User: The target is the bacillithiol system redox-active protein YtxJ from Bacteroidota.

Target sequence: MWSYTTDVDISSINSEAKPVVIIKHSNRCSISSVALNRLLESQAELDQSAHVILIDVVANRSNSLLLASHLGVDHESPQVIVLKNNEVVYVASHMGIKPSIILSYL

Starting minibinder: QSEAELVREFREAIDAEFAHAENDPDYPPDDADPRSARLFKRGVRRALRSERKRRAMLRAFLRYRDEGETEIAFLDALIDIMAQ

Predicted complex (target, then binder):
Amino acid sequence: MWSYTTDVDISSINSEAKPVVIIKHSNRCSISSVALNRLLESQAELDQSAHVILIDVVANRSNSLLLASHLGVDHESPQVIVLKNNEVVYVASHMGIKPSIILSYL
Amino acid sequence: QSEAELVREFREAIDAEFAHAENDPDYPPDDADPRSARLFKRGVRRALRSERKRRAMLRAFLRYRDEGETEIAFLDALIDIMAQ
Repeated sequence: MWSYTTDVDISSINSEAKPVVIIKHSNRCSISSVALNRLLESQAELDQSAHVILIDVVANRSNSLLLASHLGVDHESPQVIVLKNNEVVYVASHMGIKPSIILSYL
Repeated sequence: QSEAELVREFREAIDAEFAHAENDPDYPPDDADPRSARLFKRGVRRALRSERKRRAMLRAFLRYRDEGETEIAFLDALIDIMAQ
């Protein structure tokens, strides 16, 4: 299981060598828990193909909003953002978070 | 148990699933988007209009209510049914 990233420096996120998968999650929301559970079932494949960053959006609201502003992706929870070559290539939110689709962008 | 009674129980269980979050004025106080529960409930209501999806959702509910399936597995099954 991924550990929450509590001190992520947004400027240090680099997806040139390997894709980055950002997971925004709230442990206060059942739908977010379903989404995280789906992603964890594919954790081995995700970790093989990407650097995964798991963000608790309740505990890290400031970083979550700064990330949204920096990437130009409206903030949602749950949300997955896929970065390749330092560009956003895919975004999914809420009930649309499907590991097979995310993997297809890696 | 009649299908109408089972549908009523199912709707009540769905409403109860999110009642704490909806009734707590501070919950989620710093959450990014409170829309997930509303989108989910809308999807359930829409799916219940389809006989096939309604029956599939009621079977998933019975596994949760009667057979010890977890809350997360139950909700996951409903999301899959909505997408069909």

All structures and binding effects here are computed estimates that experiments would have to confirm.

Does Y to K at position 27 strengthen the binder's hold on the target?

Reply: No, predicted binding stays roughly where it was. Both side chains lie against target R28 from a binder loop, so the aromatic ring seems dispensable here. The starting design remains the current lead.

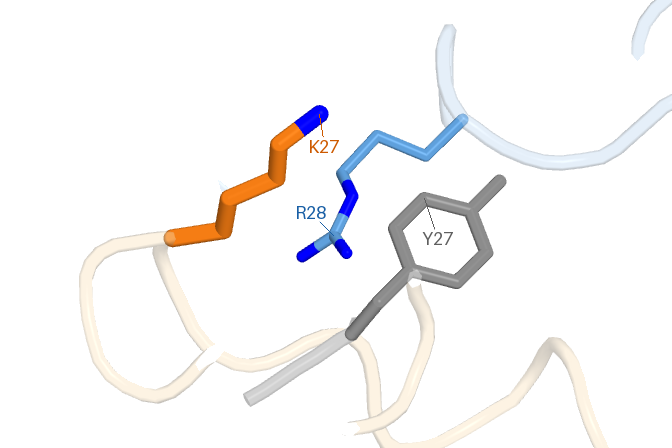
Y to K at position 27 beside target R28, with the old side chain gray, the new one orange and the target blue. Only one of the repeated predictions is pictured each time, with dashes for its possible hydrogen bonds; some don't hold up in repeat predictions, and the text doesn't count them.

User: Evaluate M to I at position 82 against the current lead.

Reply: It probably outperforms the lead and is carried forward. In binder helix 4, methionine rests against target M95, whereas isoleucine only grazes it. Elsewhere, binder E17 settles against target S30, and binder D76 loses its packing against target R38. These shifts don't clearly explain the gain.

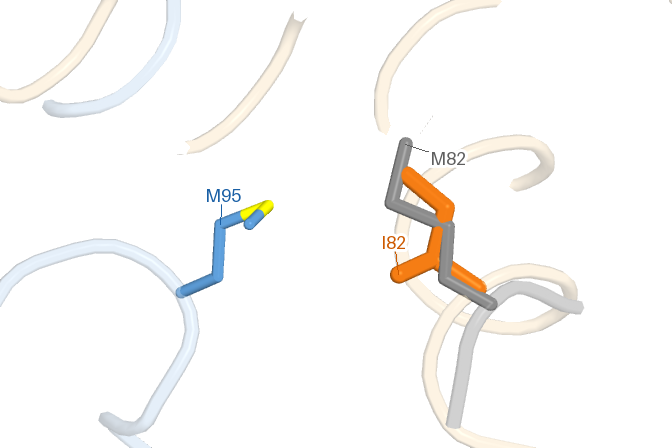
M to I at position 82, near target M95.

User: Would taking F to W at position 40 and I to V at position 82 improve our hit?

Reply: No, a large predicted setback. Binder F40 sits against target I31 and M95, while binder I82 skims that methionine. The variant cannot be reliably placed on the target, so its contacts are unknown. Tryptophan may be too bulky for this hydrophobic patch, but either edit could be responsible.

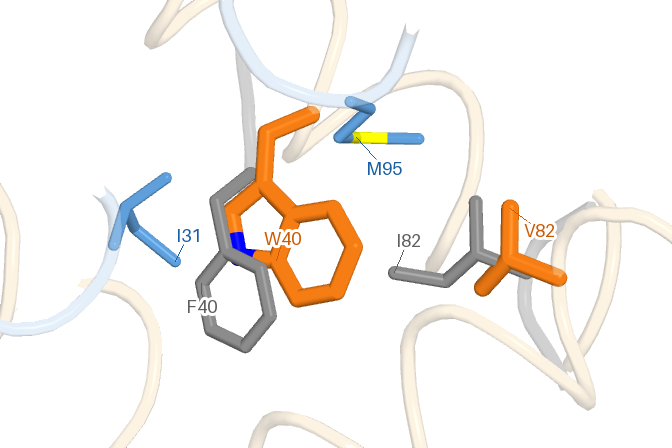
F to W at position 40 and I to V at position 82, with target I31 and M95.

User: What is your verdict on A to V at position 21 with A to D at position 83: help, hindrance or neither?

Reply: A predicted help, and both edits join the current lead. Binder A83 hardly reaches target K98, but aspartate forms a salt bridge with it. Position 21 trades a backbone hydrogen bond to target R28 for a glancing contact, while binder P28 gains such a bond. The charge pair is a plausible cause, though this step doesn't isolate it.

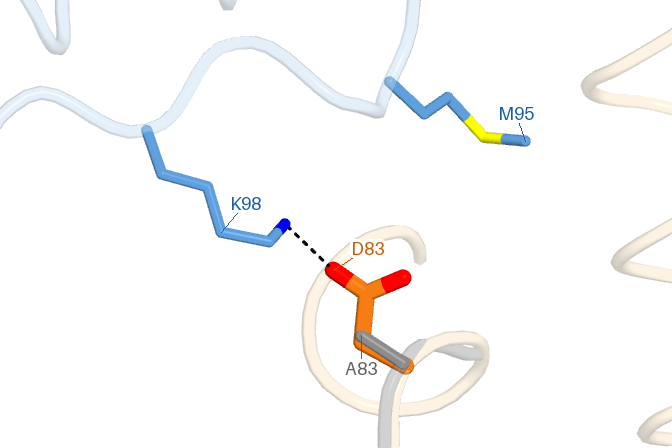
A to D at position 83, with target M95 and K98.

User: Does A to P at position 32 with T to S at position 70 strengthen binding?

Reply: No, modelled binding is about the same, so the lead stands. Proline keeps alanine's contacts with target E76 and S77 and adds target H75, suggesting that its rigid ring fits this early part of binder helix 2. Neither residue at loop position 70 consistently meets the target.

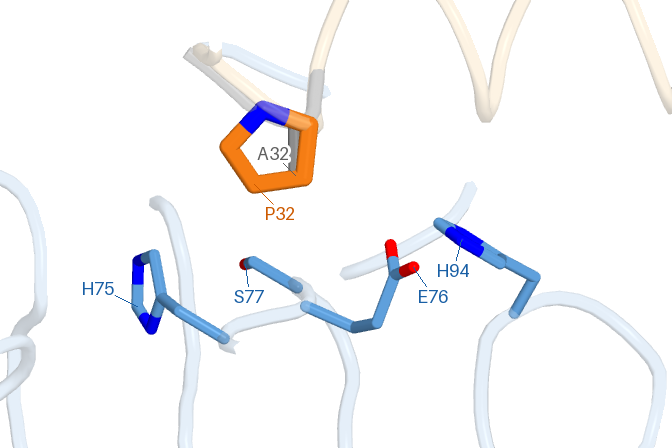
A to P at position 32, with target H75, E76, S77 and H94.

User: How does D to P at position 31 with D to S at position 33 compare with the current lead?

Reply: It probably underperforms it. Proline gives up binder D31's salt bridge to target R61. Serine still touches target C29 but lacks binder D33's hydrogen bonds to target S26 and S77. Losing either carboxylate could hurt beside these polar residues.

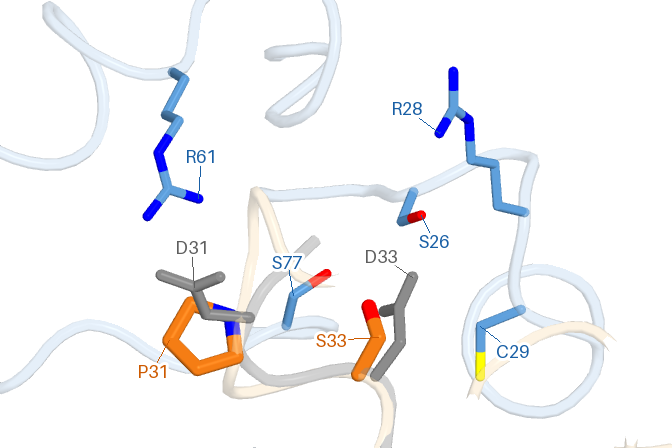
D to P at position 31 and D to S at position 33, with target S26, C29, R61 and S77.

User: Would switching to V to I at position 21 plus I to Q at position 79 be an improvement?

Reply: No, a large computed setback. Binder I21 gains closer contact with target R28 and C29. At position 79, glutamine keeps isoleucine's contacts with target R38 and M95 but loses target V34. A polar amide may suit that largely hydrophobic spot poorly, although the edits aren't separated.

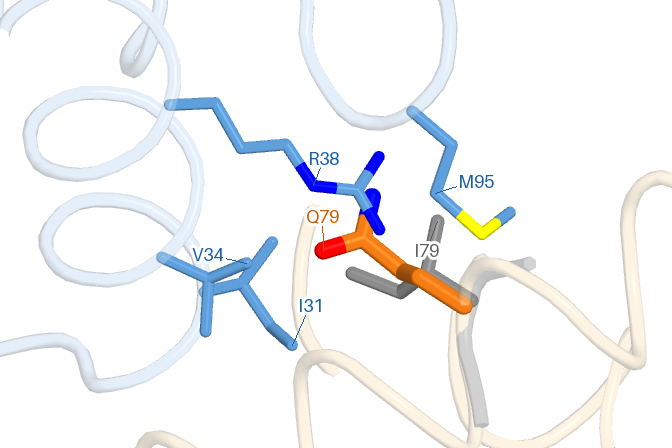
I to Q at position 79, with target I31, V34, R38 and M95.

User: Help, hindrance or neither: Y to R at position 27, R to Q at position 35 and L to I at position 75?

Reply: Neither, really, in the prediction, so none is kept. Binder position 27 lets go of target R28, and position 35 exchanges its salt bridge with target E76 for contact with target H94. Binder I75 sits more snugly against target V34 than leucine does. These changes may be minor or may offset each other.

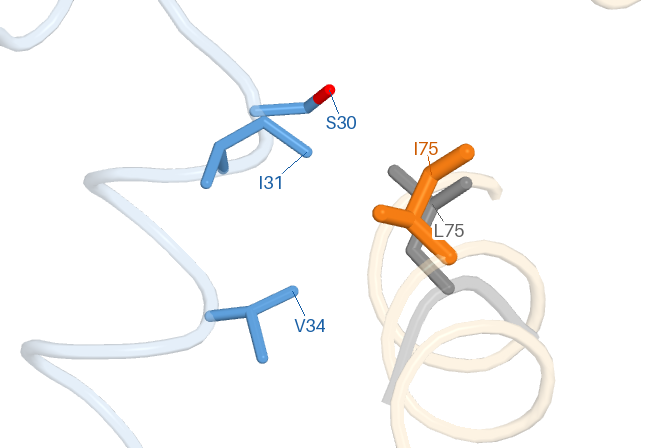
L to I at position 75, with target S30, I31 and V34.

User: Do Y to K at position 27, D to V at position 30 and D to Q at position 80 tighten the hold?

Reply: No, predicted binding gets much weaker. Valine cannot reproduce binder D30's hydrogen bonds to target H75 and S77, and neutral glutamine loses binder D80's salt bridge to target R38. Binder K27 only brushes target R28. That lysine alone makes little difference in the first step, so the lost aspartates are likelier causes.

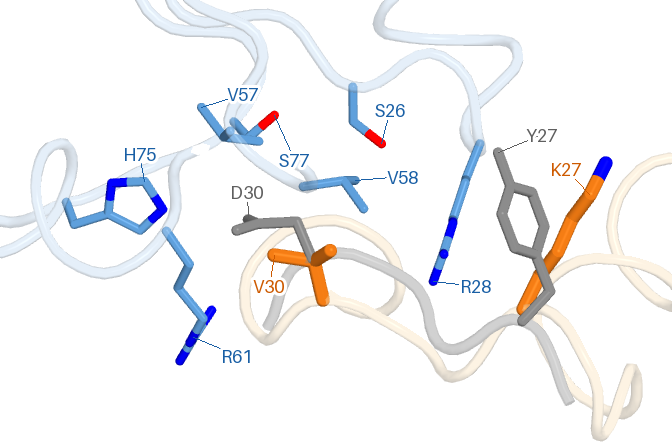
Y to K at position 27 and D to V at position 30, with target R28, R61, H75 and S77.

User: Evaluate I to L at position 79 against the current lead.

Reply: It probably underperforms the lead. Both residues meet target V34, R38 and M95, so the contacts don't explain the drop. As the two are equal in size and similarly hydrophobic, isoleucine's branching near the backbone may simply fit better.

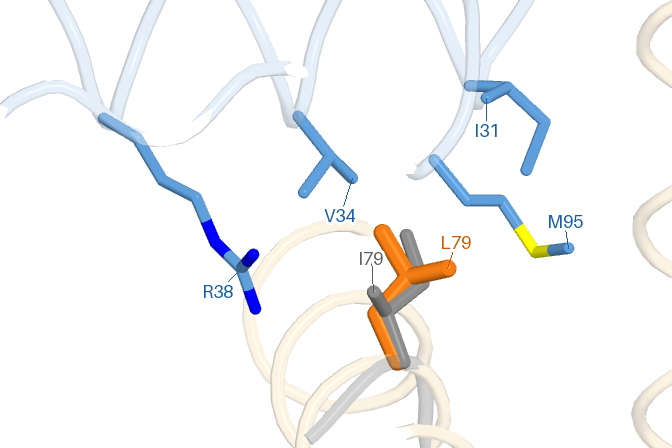
I to L at position 79, with target I31, V34, R38 and M95.

User: Would R to Q at position 35, F to M at position 40 and I to S at position 72 improve our hit?

Reply: No, a large setback is expected. Binder Q35 again loses the salt bridge to target E76, a loss tolerated in an earlier combination. Binder M40 still meets target I31 and M95, though without a rigid ring. Position 72 swaps packing against target S33 and V34 for a hydrogen bond to target N37. Poorer hydrophobic coverage at 40 or 72 could be the cost.

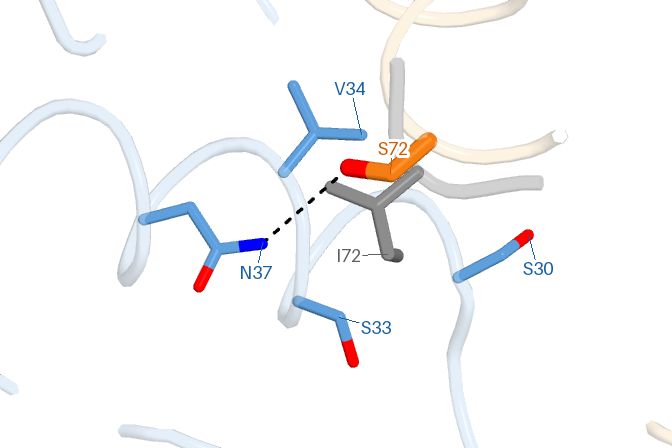
I to S at position 72, with target S30, S33, V34 and N37.

User: What is your verdict on F to V at position 18?

Reply: A major hindrance to predicted binding. From binder helix 1, phenylalanine reaches target I31, while the shorter valine makes no lasting target contact. Binder D26 gains a salt bridge to target R28, which apparently cannot compensate. As a lone edit, this points to a need for a large hydrophobic side chain here.

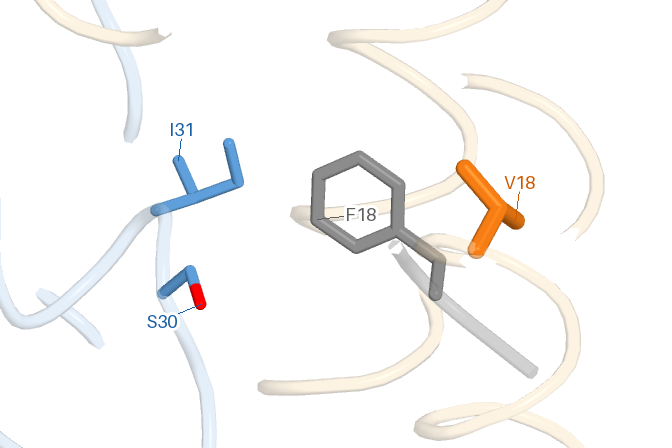
F to V at position 18, with target S30 and I31.

User: Does D to M at position 30 with I to V at position 72 strengthen binding?

Reply: No, computed binding gets weaker. Methionine loses binder D30's hydrogen bonds to target H75 and S77, making a backbone hydrogen bond with target R61 instead. The smaller binder V72 keeps target V34 but trades target S33 for N37. Either edit could account for the decline.

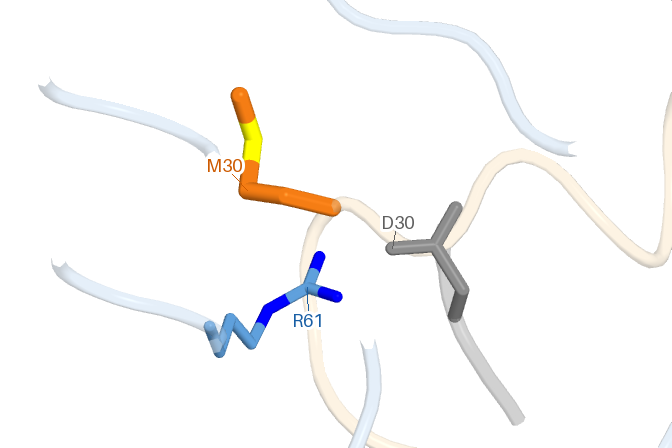
D to M at position 30, near target R61.

User: Evaluate D to N at position 30 with I to T at position 79.

Reply: It probably underperforms the current lead by a wide margin. Unlike aspartate, binder N30 has no stable partner on the target. Binder T79 retains target R38 and M95 but loses target V34, as glutamine does. That fits a preference for isoleucine at 79, though position 30 may share the blame.

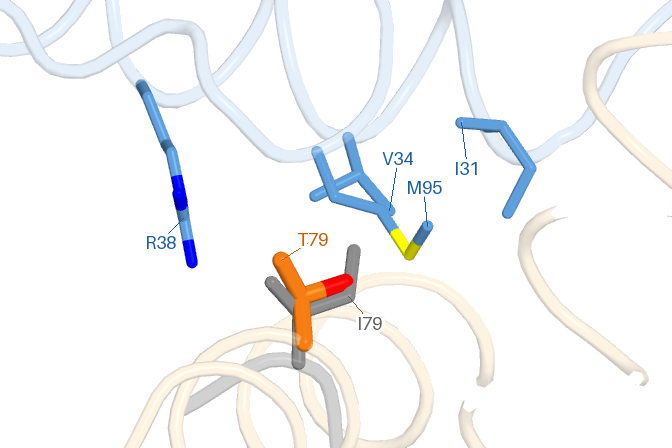
I to T at position 79, with target I31, V34, R38 and M95.

User: Would H to P at position 20, E to L at position 22 and P to A at position 34 improve our hit?

Reply: Yes, a predicted improvement, and all three enter the current lead. Binder H20's faint contact with target R28 disappears, and positions 22 and 34 have no persistent target contact before or after. Elsewhere, binder F18 gains target C29, binder D31 forms a salt bridge with target R28, and binder D33 nestles against that arginine. Proline restricts the backbone, so adding one and removing another may reposition these neighbors, but no single edit can be credited.

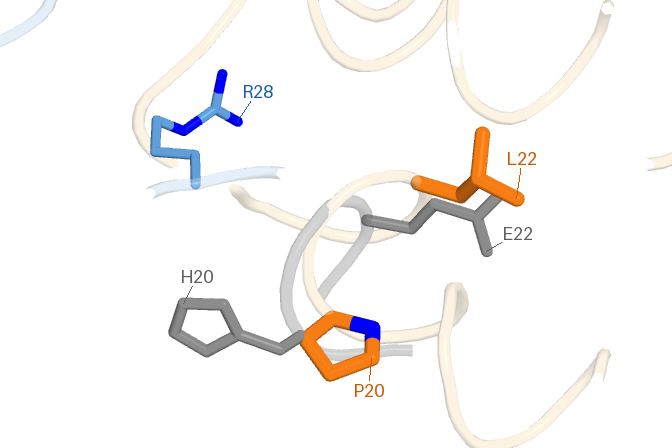
H to P at position 20 and E to L at position 22, with target R28.

User: Is D to F at position 76 a help, a hindrance or neither?

Reply: A predicted hindrance. Phenylalanine lies against target V34 and R38 but forfeits aspartate's salt bridge and backbone hydrogen bond to that arginine. Extra hydrophobic bulk seems a poor substitute for the charge pair.

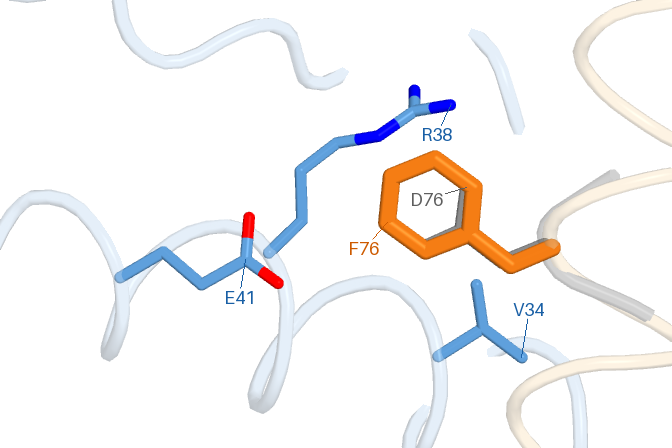
D to F at position 76, with target V34, R38 and E41.

User: Which design comes out best overall?

Reply: The current lead, which has a confidently modelled interface and is predicted to bind far better than the start. It carries H to P at position 20, A to V at position 21, E to L at position 22, P to A at position 34, M to I at position 82 and A to D at position 83.

Final sequence: QSEAELVREFREAIDAEFAPVLNDPDYPPDDADARSARLFKRGVRRALRSERKRRAMLRAFLRYRDEGETEIAFLDALIDIIDQ

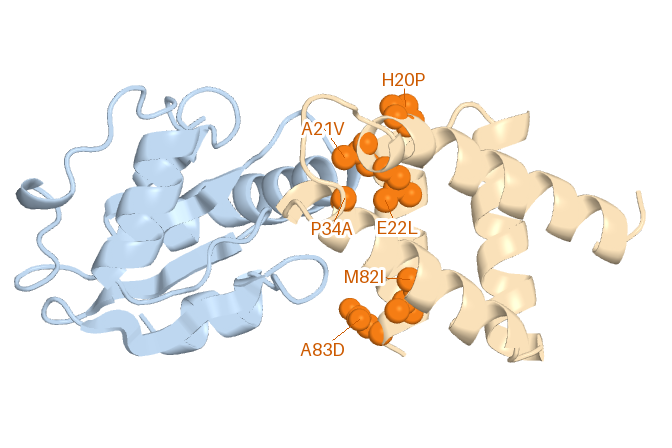
The final complex, with the target pale blue, the binder pale orange and side chains that differ from the start as orange spheres.

User: What does this target want from a binder?

Reply: The predictions favor well-fitted hydrophobic side chains over target I31, V34 and M95, supplied by binder F18, F40, I72 and I79. Single edits support the large ring at 18 and isoleucine at 79, while the evidence for 40 and 72 comes from combined edits.

Around that patch, they favor acidic side chains facing the target's positive charges: binder D76 and D80 at target R38, binder D83 at target K98, and binder D24, D31 and D33 around target R28. Binder D33 also hydrogen bonds to target S26 and S77. Binder positions 27 and 32 look more tolerant, and positions that make little contact themselves can still be worth varying.

They argue against shrinking binder F18, reshaping I79 or making it polar, and trading D76's charge for bulk. Replacing binder D30 also looks risky, since every combination that does so fares worse, although it makes no steady contact in the final complex.